# Nanobody variants against a Bacteroidota outer membrane β-barrel protein

The target is an outer membrane protein beta-barrel domain-containing protein from Bacteroidota.

Target sequence: MKNKSKVLTYLFLIITSLFSWINQVYGQEKLNISTGFGLPELLNIGMRYQIDQTQIGLSVGSLPLGSNESVVSISGDFYYHFGGFSELSNRRPWFGRIGLNYLRDETESIIHKDFYLNTRIGRDFNISKKIGIEIGIGAIFILSDKEINKNTSNSAGTWTGGWTFDLDFPVLPSLGIGLFYRI

Starting nanobody, numbered sequentially along the chain: QVQLQESGGGLVQPGGSLRLSCAASGLRIFRDLVGWFRQAPGKEREFVAMIILILDITDYADSVKGRFTISRDNGKNTVYLQMDSLKPEDTAVYYCAAGNWGPSDYDDEEEYNSWGQGTQVTVSS

Predicted structure:
Amino acid sequence: MKNKSKVLTYLFLIITSLFSWINQVYGQEKLNISTGFGLPELLNIGMRYQIDQTQIGLSVGSLPLGSNESVVSISGDFYYHFGGFSELSNRRPWFGRIGLNYLRDETESIIHKDFYLNTRIGRDFNISKKIGIEIGIGAIFILSDKEINKNTSNSAGTWTGGWTFDLDFPVLPSLGIGLFYRI
Amino acid sequence: QVQLQESGGGLVQPGGSLRLSCAASGLRIFRDLVGWFRQAPGKEREFVAMIILILDITDYADSVKGRFTISRDNGKNTVYLQMDSLKPEDTAVYYCAAGNWGPSDYDDEEEYNSWGQGTQVTVSS
């Protein structure tokens, strides 16, 4: 608790600085707000910063599972827009996406903390100069996972770490549909 | 590792109902496929029902469709098989199994990598 006031002050300054910088990029189509549904993102909302034909983004997602279970999905993503043309945007419609996803699932008795590598190819379908739909498919690779049993106070979580890039298994489908808004 | 334990089996008259439970540790809602299989004496194990947890997608063998319902209790690590309108042909040892979903044949027992020990269901008049 020591220095809590200084930490809050620094966090406030950081947040206000980011907000001020975001305001300066308004009208440049560099900032994208997104929402959608996918695997591993779930029902999500996010922000992406576009530099030429690339985007870097962060999103948070969940599903309504009731009061007895919660799931949170946090993704950090990189987009590269490599092909096609649109009359509504200088951003090419076809893209590749790669990202890291953290998924936390908590039940009454167990907490799972999983890390995934998400790879996806997709396409933007522009509705207007600012609004579009994106659709994509790809593959999810399991990087790491951990299980914590809440009902056994002496039980340490089991962590199955390491990089597993086994294309035969475990690979899960990556799927996504979303809306984006260019600011 | 997913560990599975079935319960709820027993003796029931034709037309009766049973609810099987599959208590599971290590299920991940995002990754897991849970299935029920059954094996009658002298027969091969056959698919009964499955559920993809994250999408709540279910499927059933034709022989049980409309009579059996698979479900999960959110917040609990338990998958249920509600069996209604039971017939003598439903007599078998019922197994709960888990695997990762993904593009695969969900009615193929080889797609499941963790299995319970089974519970006996007997339907006789």
């Amino acid at each position: 608790m020591k220095n809590k006031s200084k930490v809050l002050t620094y966090l406030f300054l950081i947040i206000t600085s980011l907000f001020s910088w975001i305001n300066q990029v308004y009208g440049q189509e560099k900032l994208n707000i997104s929402t959608g549904f996918g695997l591993p993102e779930l029902l999500n909302i996010g922000m992406r910063y576009q530099i030429d034909q690339t985007q870097i983004g962060l999103s948070v997602g969940s599903l309504p599972l009731g009061s007895n279970e919660s799931v949170v999905s946090i993704s950090g993503d990189f987009y590269y827009h490599f092909g096609g043309f649109s009359e509504l945007s200088n951003r090419r419609p076809w893209f590749g996406r790669i990202g890291l996803n953290y998924l936390r699932d908590e039940t009454e008795s167990i907490i799972h903390k999983d890390f995934y590598l998400n790879t996806r190819i997709g396409r933007d379908f522009n509705i207007s100069k600012k609004i579009g739909i994106e659709i994509g498919i790809g593959a999810i690779f399991i990087l790491s996972d951990k299980e914590i049993n809440k009902n056994t106070s002496n039980s340490a979580g089991t962590w199955t770490g390491g990089w597993t890039f086994d294309l035969d298994f475990p690979v899960l489908p990556s799927l996504g549909i979303g809306l984006f808004y260019r600011i | 590792q997913v560990q599975l334990q079935e319960s709820g089996g027993g003796l029931v008259q034709p037309g009766g109902s049973l609810r099987l439970s599959c208590a599971a540790s290590g299920l991940r809602i995002f990754r897991d496929l849970v299935g029920w299989f059954r094996q009658a004496p002298g027969k091969e194990r056959e698919f009964v029902a499955m559920i993809i947890l994250i999408l709540d997608i279910t499927d059933y063998a034709d022989s049980v469709k409309g009579r059996f319902t698979i479900s999960r209790d959110n917040g609990k690590n338990t998958v249920y098989l509600q069996m209604d309108s039971l017939k003598p042909e439903d007599t078998a040892v019922y197994y709960c199994a888990a695997g990762n979903w993904g593009p695969s044949d969900y009615d193929d027992e080889e797609e499941y990598n963790s299995w319970g020990q089974g519970t006996q269901v007997t339907v006789s008049s």

All structures and binding effects here are a computer model's estimates, not measurements.

## CDR1 and the neighboring strands

The predicted effect of the first swap, R to K at binder position 28, is that binding stays about the same. Like the arginine, K28 lies against target H112 and D145 and forms salt bridges with D114 and D145. Either long, positive side chain appears to suit this acidic patch. The binder keeps R28.

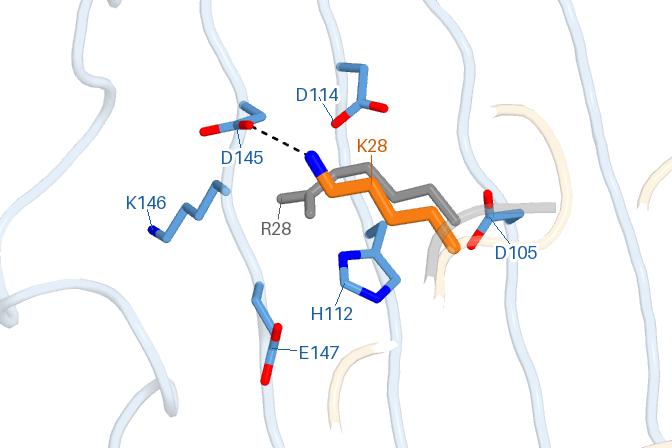
R to K at position 28, with the old side chain in gray, the new one in orange and target residues, including H112, D114 and D145, in blue. These views use one predicted model apiece and draw its polar contacts as dashes; the text counts only contacts that most of the models share.

The binder is next changed by F to G at position 30, and a large loss of binding is predicted. F30 sits among target L39, P40, L103, Y116, I140 and L172, whereas the glycine candidate cannot be placed reliably on the target. Removing the ring probably takes away a hydrophobic anchor, so F30 stays.

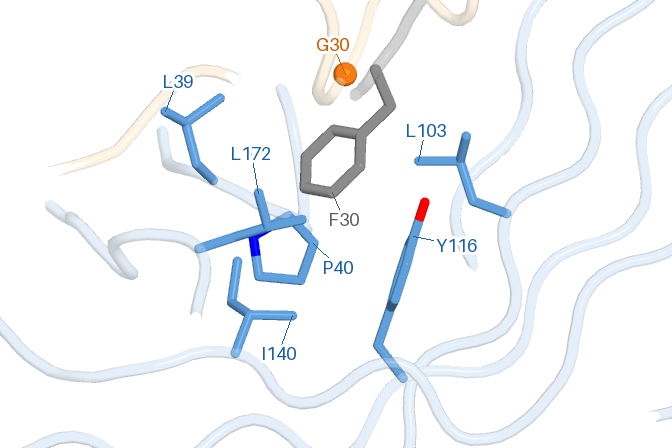
F to G at position 30, near target L39, P40, L103, Y116, I140 and L172.

Consider R to Y at position 28, which is expected to worsen binding. The model finds no convincing arrangement for this complex. Tyrosine cannot make arginine's salt bridges, and its large, rigid ring may fit poorly between target H112 and the aspartates. The swap is dropped.

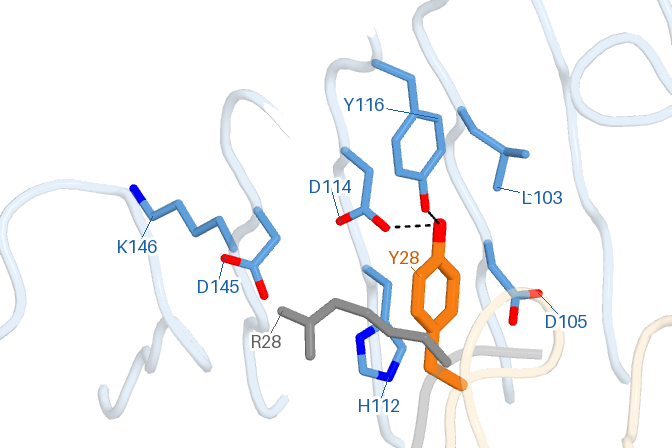
R to Y at position 28, near target H112, D114 and D145.

## Contacts across the three loops

With I to V at position 54 in CDR2, the binder is predicted to bind about as well as before. I54 touches target L39, L42 and L63, while the shorter valine reaches only L39. That remaining nonpolar contact may be enough in this setting. The starting sequence is still the best design so far.

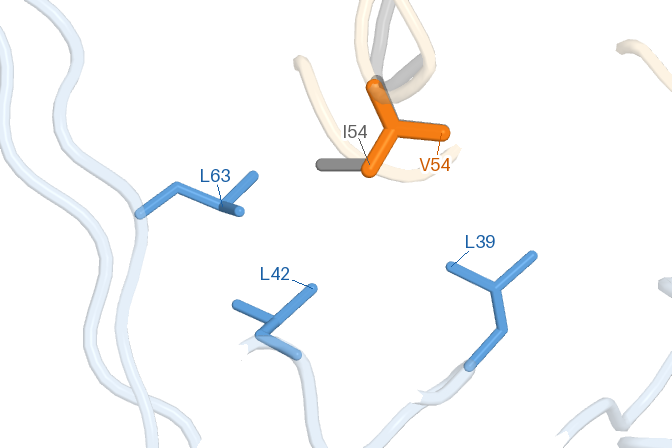
I to V at position 54, near target L39, L42 and L63.

The candidate combining R to K at position 31 in CDR1 with G to R at position 102 in CDR3 is expected to bind far less avidly than the best design so far. R31 rests on target Y116, I142 and L172 and forms a salt bridge with D145, while G102 only grazes P173. The altered binder has no dependable predicted position. Lysine may fail to reproduce arginine's fit, or R102 may crowd the interface, but the effects cannot be separated. Neither swap is kept.

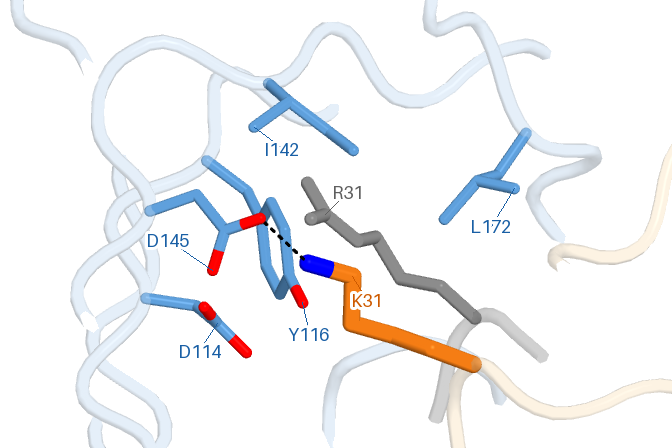
R to K at position 31, near target Y116, I142, D145 and L172.

The predicted effect of S to P at position 104 in CDR3 is that binding gets stronger. Neither residue touches the target consistently. Elsewhere, binder R28 and I29 gain packing against target D114, E69 and T107, while binder F30 and P103 lose some nonpolar contacts. These mixed shifts do not explain the gain, though proline may stiffen the loop in a useful shape. This candidate becomes the best design so far.

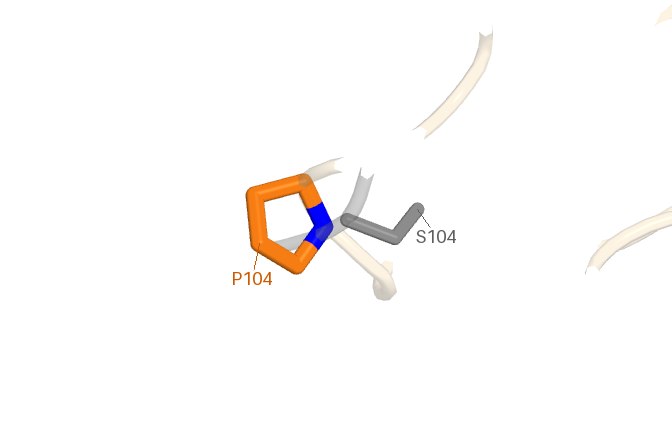
S to P at position 104, with no target residue close enough to draw.

The binder is then changed by N to R at position 100, and the predicted result is impaired binding. N100 lies against target P170, whereas arginine forms a salt bridge with D166 instead. In CDR1, I29 loses its backbone hydrogen bond to target D105 and its contact with T107. The new ion pair apparently fails to offset these losses, and N100 is retained.

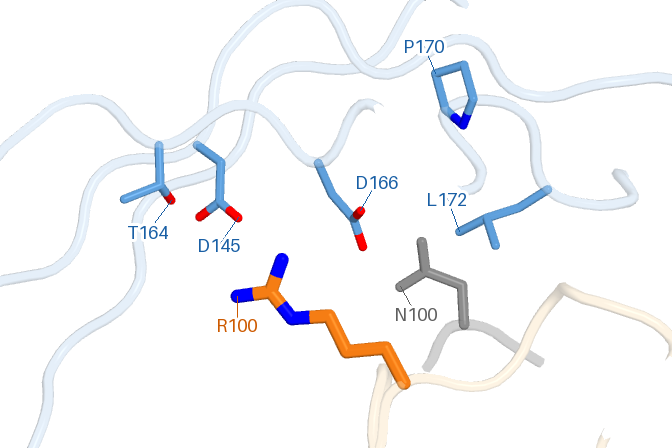
N to R at position 100, near target D166 and P170.

## The region around target D114

Consider R to H at position 28 together with I to V at position 29, a pair predicted to leave binding about the same. H28 still touches target H112 and replaces the salt bridge with hydrogen bonds to D105 and D114. V29 keeps its contacts with target D105 but lacks isoleucine's reach to L65, E69 and T107. Hydrogen bonding may be sufficient at position 28, although the two swaps could be offsetting each other. Neither is carried forward.

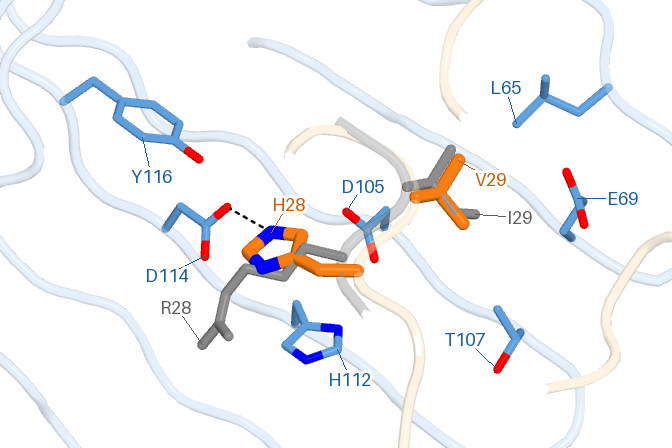
R to H at position 28 and I to V at position 29, near target L65, D105, H112 and D114.

With R to S at position 28 and D to Y at binder position 105 in CDR3, the nanobody is predicted to bind better. S28 stays against target H112 and hydrogen-bonds to D114, while neither residue at binder position 105 makes a lasting contact. Binder F30 regains target I140 and L172, and the G26 backbone bonds to target E147, though I29 loses several contacts. A small polar residue may let CDR1 settle differently, but neither swap can be credited alone. Both enter the best design so far.

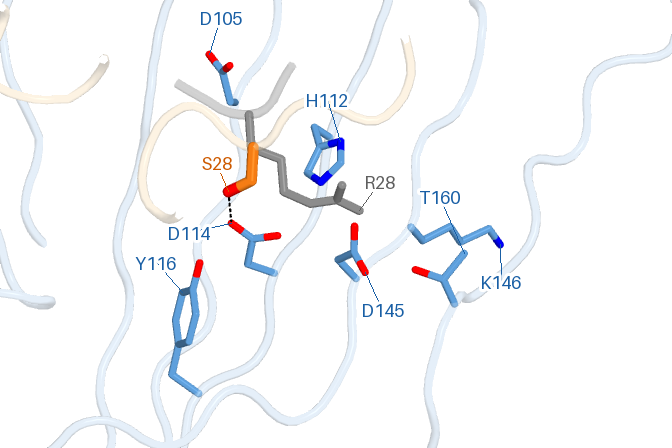
R to S at position 28, near target H112, D114 and D145.

## The nonpolar surface and its rim

The candidate with L to D at position 55 in CDR2 is predicted to bind much less avidly than the best design so far. L55 only brushes target F37 here, though it contacts L39 in some earlier structures. With aspartate, no reliable binding arrangement emerges. So light a contact hardly explains the loss, which may instead reflect the cost of placing a charge beside a hydrophobic surface. L55 stays.

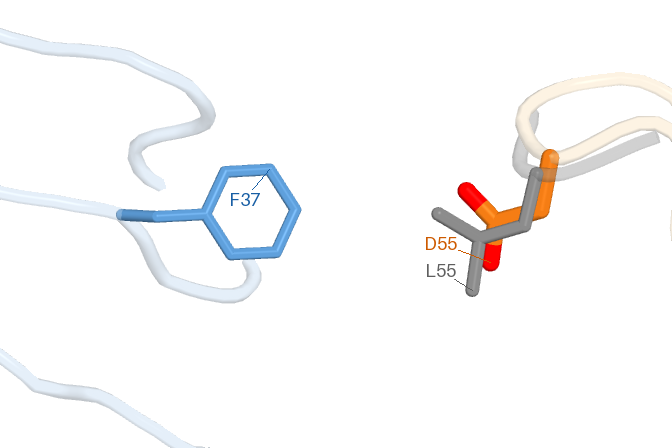
L to D at position 55, laid onto the earlier design's pose beside target F37.

The computed effect of G to S at position 102 is that binding gets weaker. Glycine skims target V171, L172 and P173, whereas serine hydrogen-bonds to the V171 backbone and presses against L172. These added contacts do not account for the decline. CDR3 may need glycine's backbone freedom or small size, which would also fit the earlier candidate containing R102. The swap is dropped.

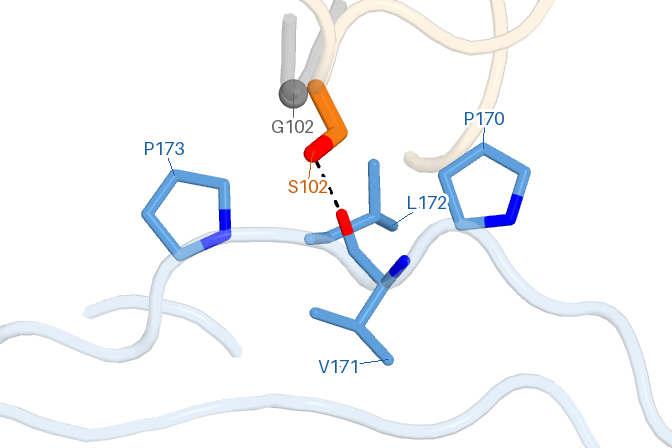
G to S at position 102, near target V171, L172 and P173.

The binder is changed by R to Y at position 31 along with I to V at position 54, and severe impairment of binding is predicted. Beforehand, R31 touches target I142 and pairs with D145, while I54 meets L42 and L63. Afterward, the model cannot settle on a placement. Tyrosine removes the positive charge and valine shortens a hydrophobic contact, so either could contribute. Neither is adopted.

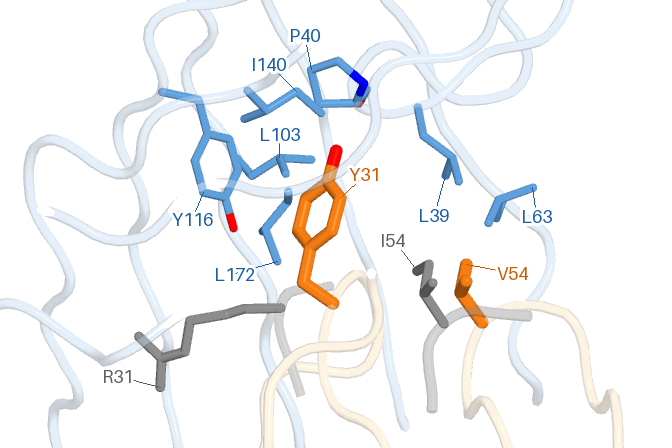
R to Y at position 31 and I to V at position 54, near target L39, L63, Y116 and L172.

Consider I to V at position 54 alone, now in the design carrying S28, P104 and Y105, where it is expected to worsen binding. Valine scarcely reaches target L42 and L63, and it lacks the L39 contact it had in the starting design, which may explain why the same swap is costly here. The loss is smaller than in the preceding pair, suggesting that Y31 adds to the damage there. I54 stays.

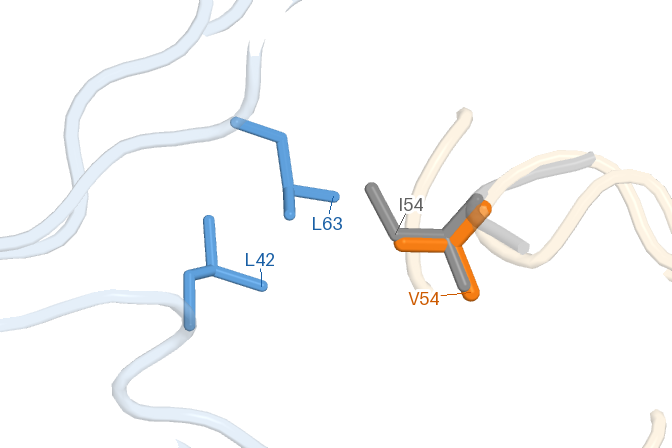
I to V at position 54, near target L42 and L63.

With F to Q at position 30, the binder is modelled as binding the target worse. Glutamine keeps contact with target P40, L103 and Y116 but loses L39, I140 and L172. New contacts from the binder framework to target T107 and E108 apparently do not compensate. The loss is milder than with glycine, consistent with a polar side chain partly filling a site that prefers a large hydrophobic one. F30 is retained.

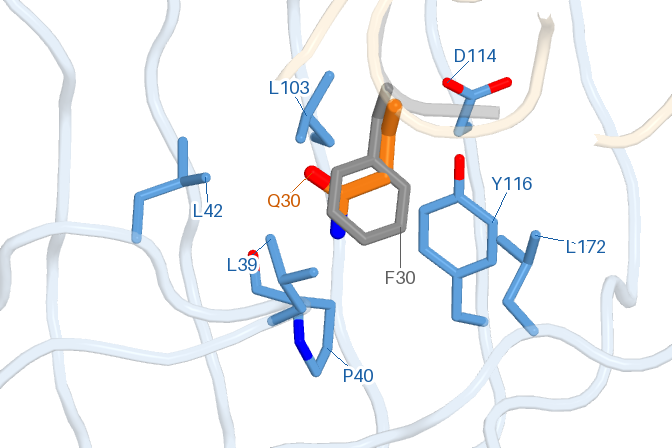
F to Q at position 30, near target L39, P40, L103, Y116 and L172.

The candidate with D to G at position 56 in CDR2 is expected to bind more avidly than the best design so far. Neither residue makes sustained contact with the target, and the only addition is a backbone hydrogen bond between binder G75 and target E108. That bond also appears in candidates predicted to be weaker, so it cannot explain the gain alone. Glycine may ease the CDR2 turn or remove an unfavorable charge. The swap is kept.

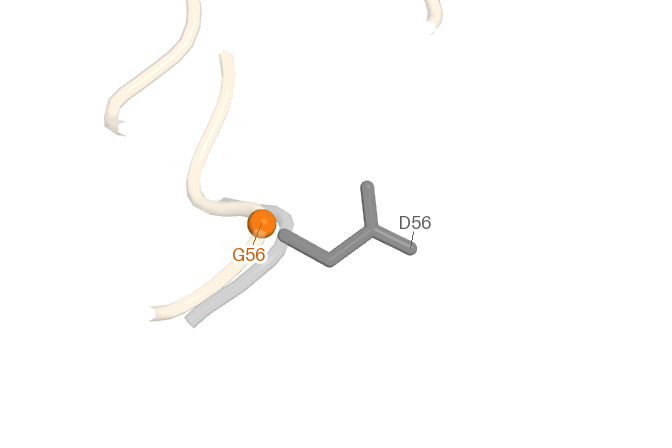
D to G at position 56, with no target residue close enough to draw.

## The interface as a whole

The best design overall carries S28, G56, P104 and Y105. Its interface is modelled with confidence, and its predicted binding is far better than that of the starting nanobody.

Final sequence: QVQLQESGGGLVQPGGSLRLSCAASGLSIFRDLVGWFRQAPGKEREFVAMIILILGITDYADSVKGRFTISRDNGKNTVYLQMDSLKPEDTAVYYCAAGNWGPPYYDDEEEYNSWGQGTQVTVSS

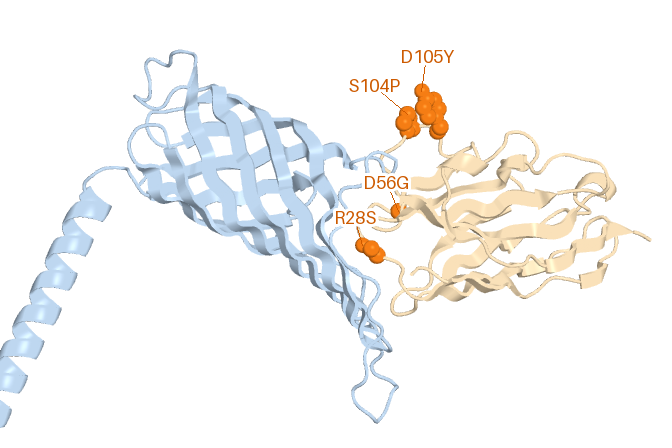
The final complex, with the target in pale blue, the binder in pale orange and side chains that differ from the start as orange spheres.

The predictions favor a hydrophobic center with polar contacts at its edge. Binder F30 supplies a large nonpolar ring to the patch around target L39, L103, Y116 and L172. Full-length I54 reaches target L42 and L63, and nonpolar L55 covers L39. Binder W101, never varied, also lies on target L39, L172 and P173.

At the edge, the predictions favor keeping R31 opposite target D145, although it is never swapped alone. Position 28 accepts serine, histidine, lysine or arginine, each able to bond with target D114. Away from direct contact, the favored residues are G56, P104 and, in combination with S28, Y105.

The predictions argue against shortening the side chain at position 30 or, in the later design, at 54, and against Y28, D55, R100 or replacing G102. At the last two positions, even a new salt bridge or hydrogen bond comes with weaker predicted binding.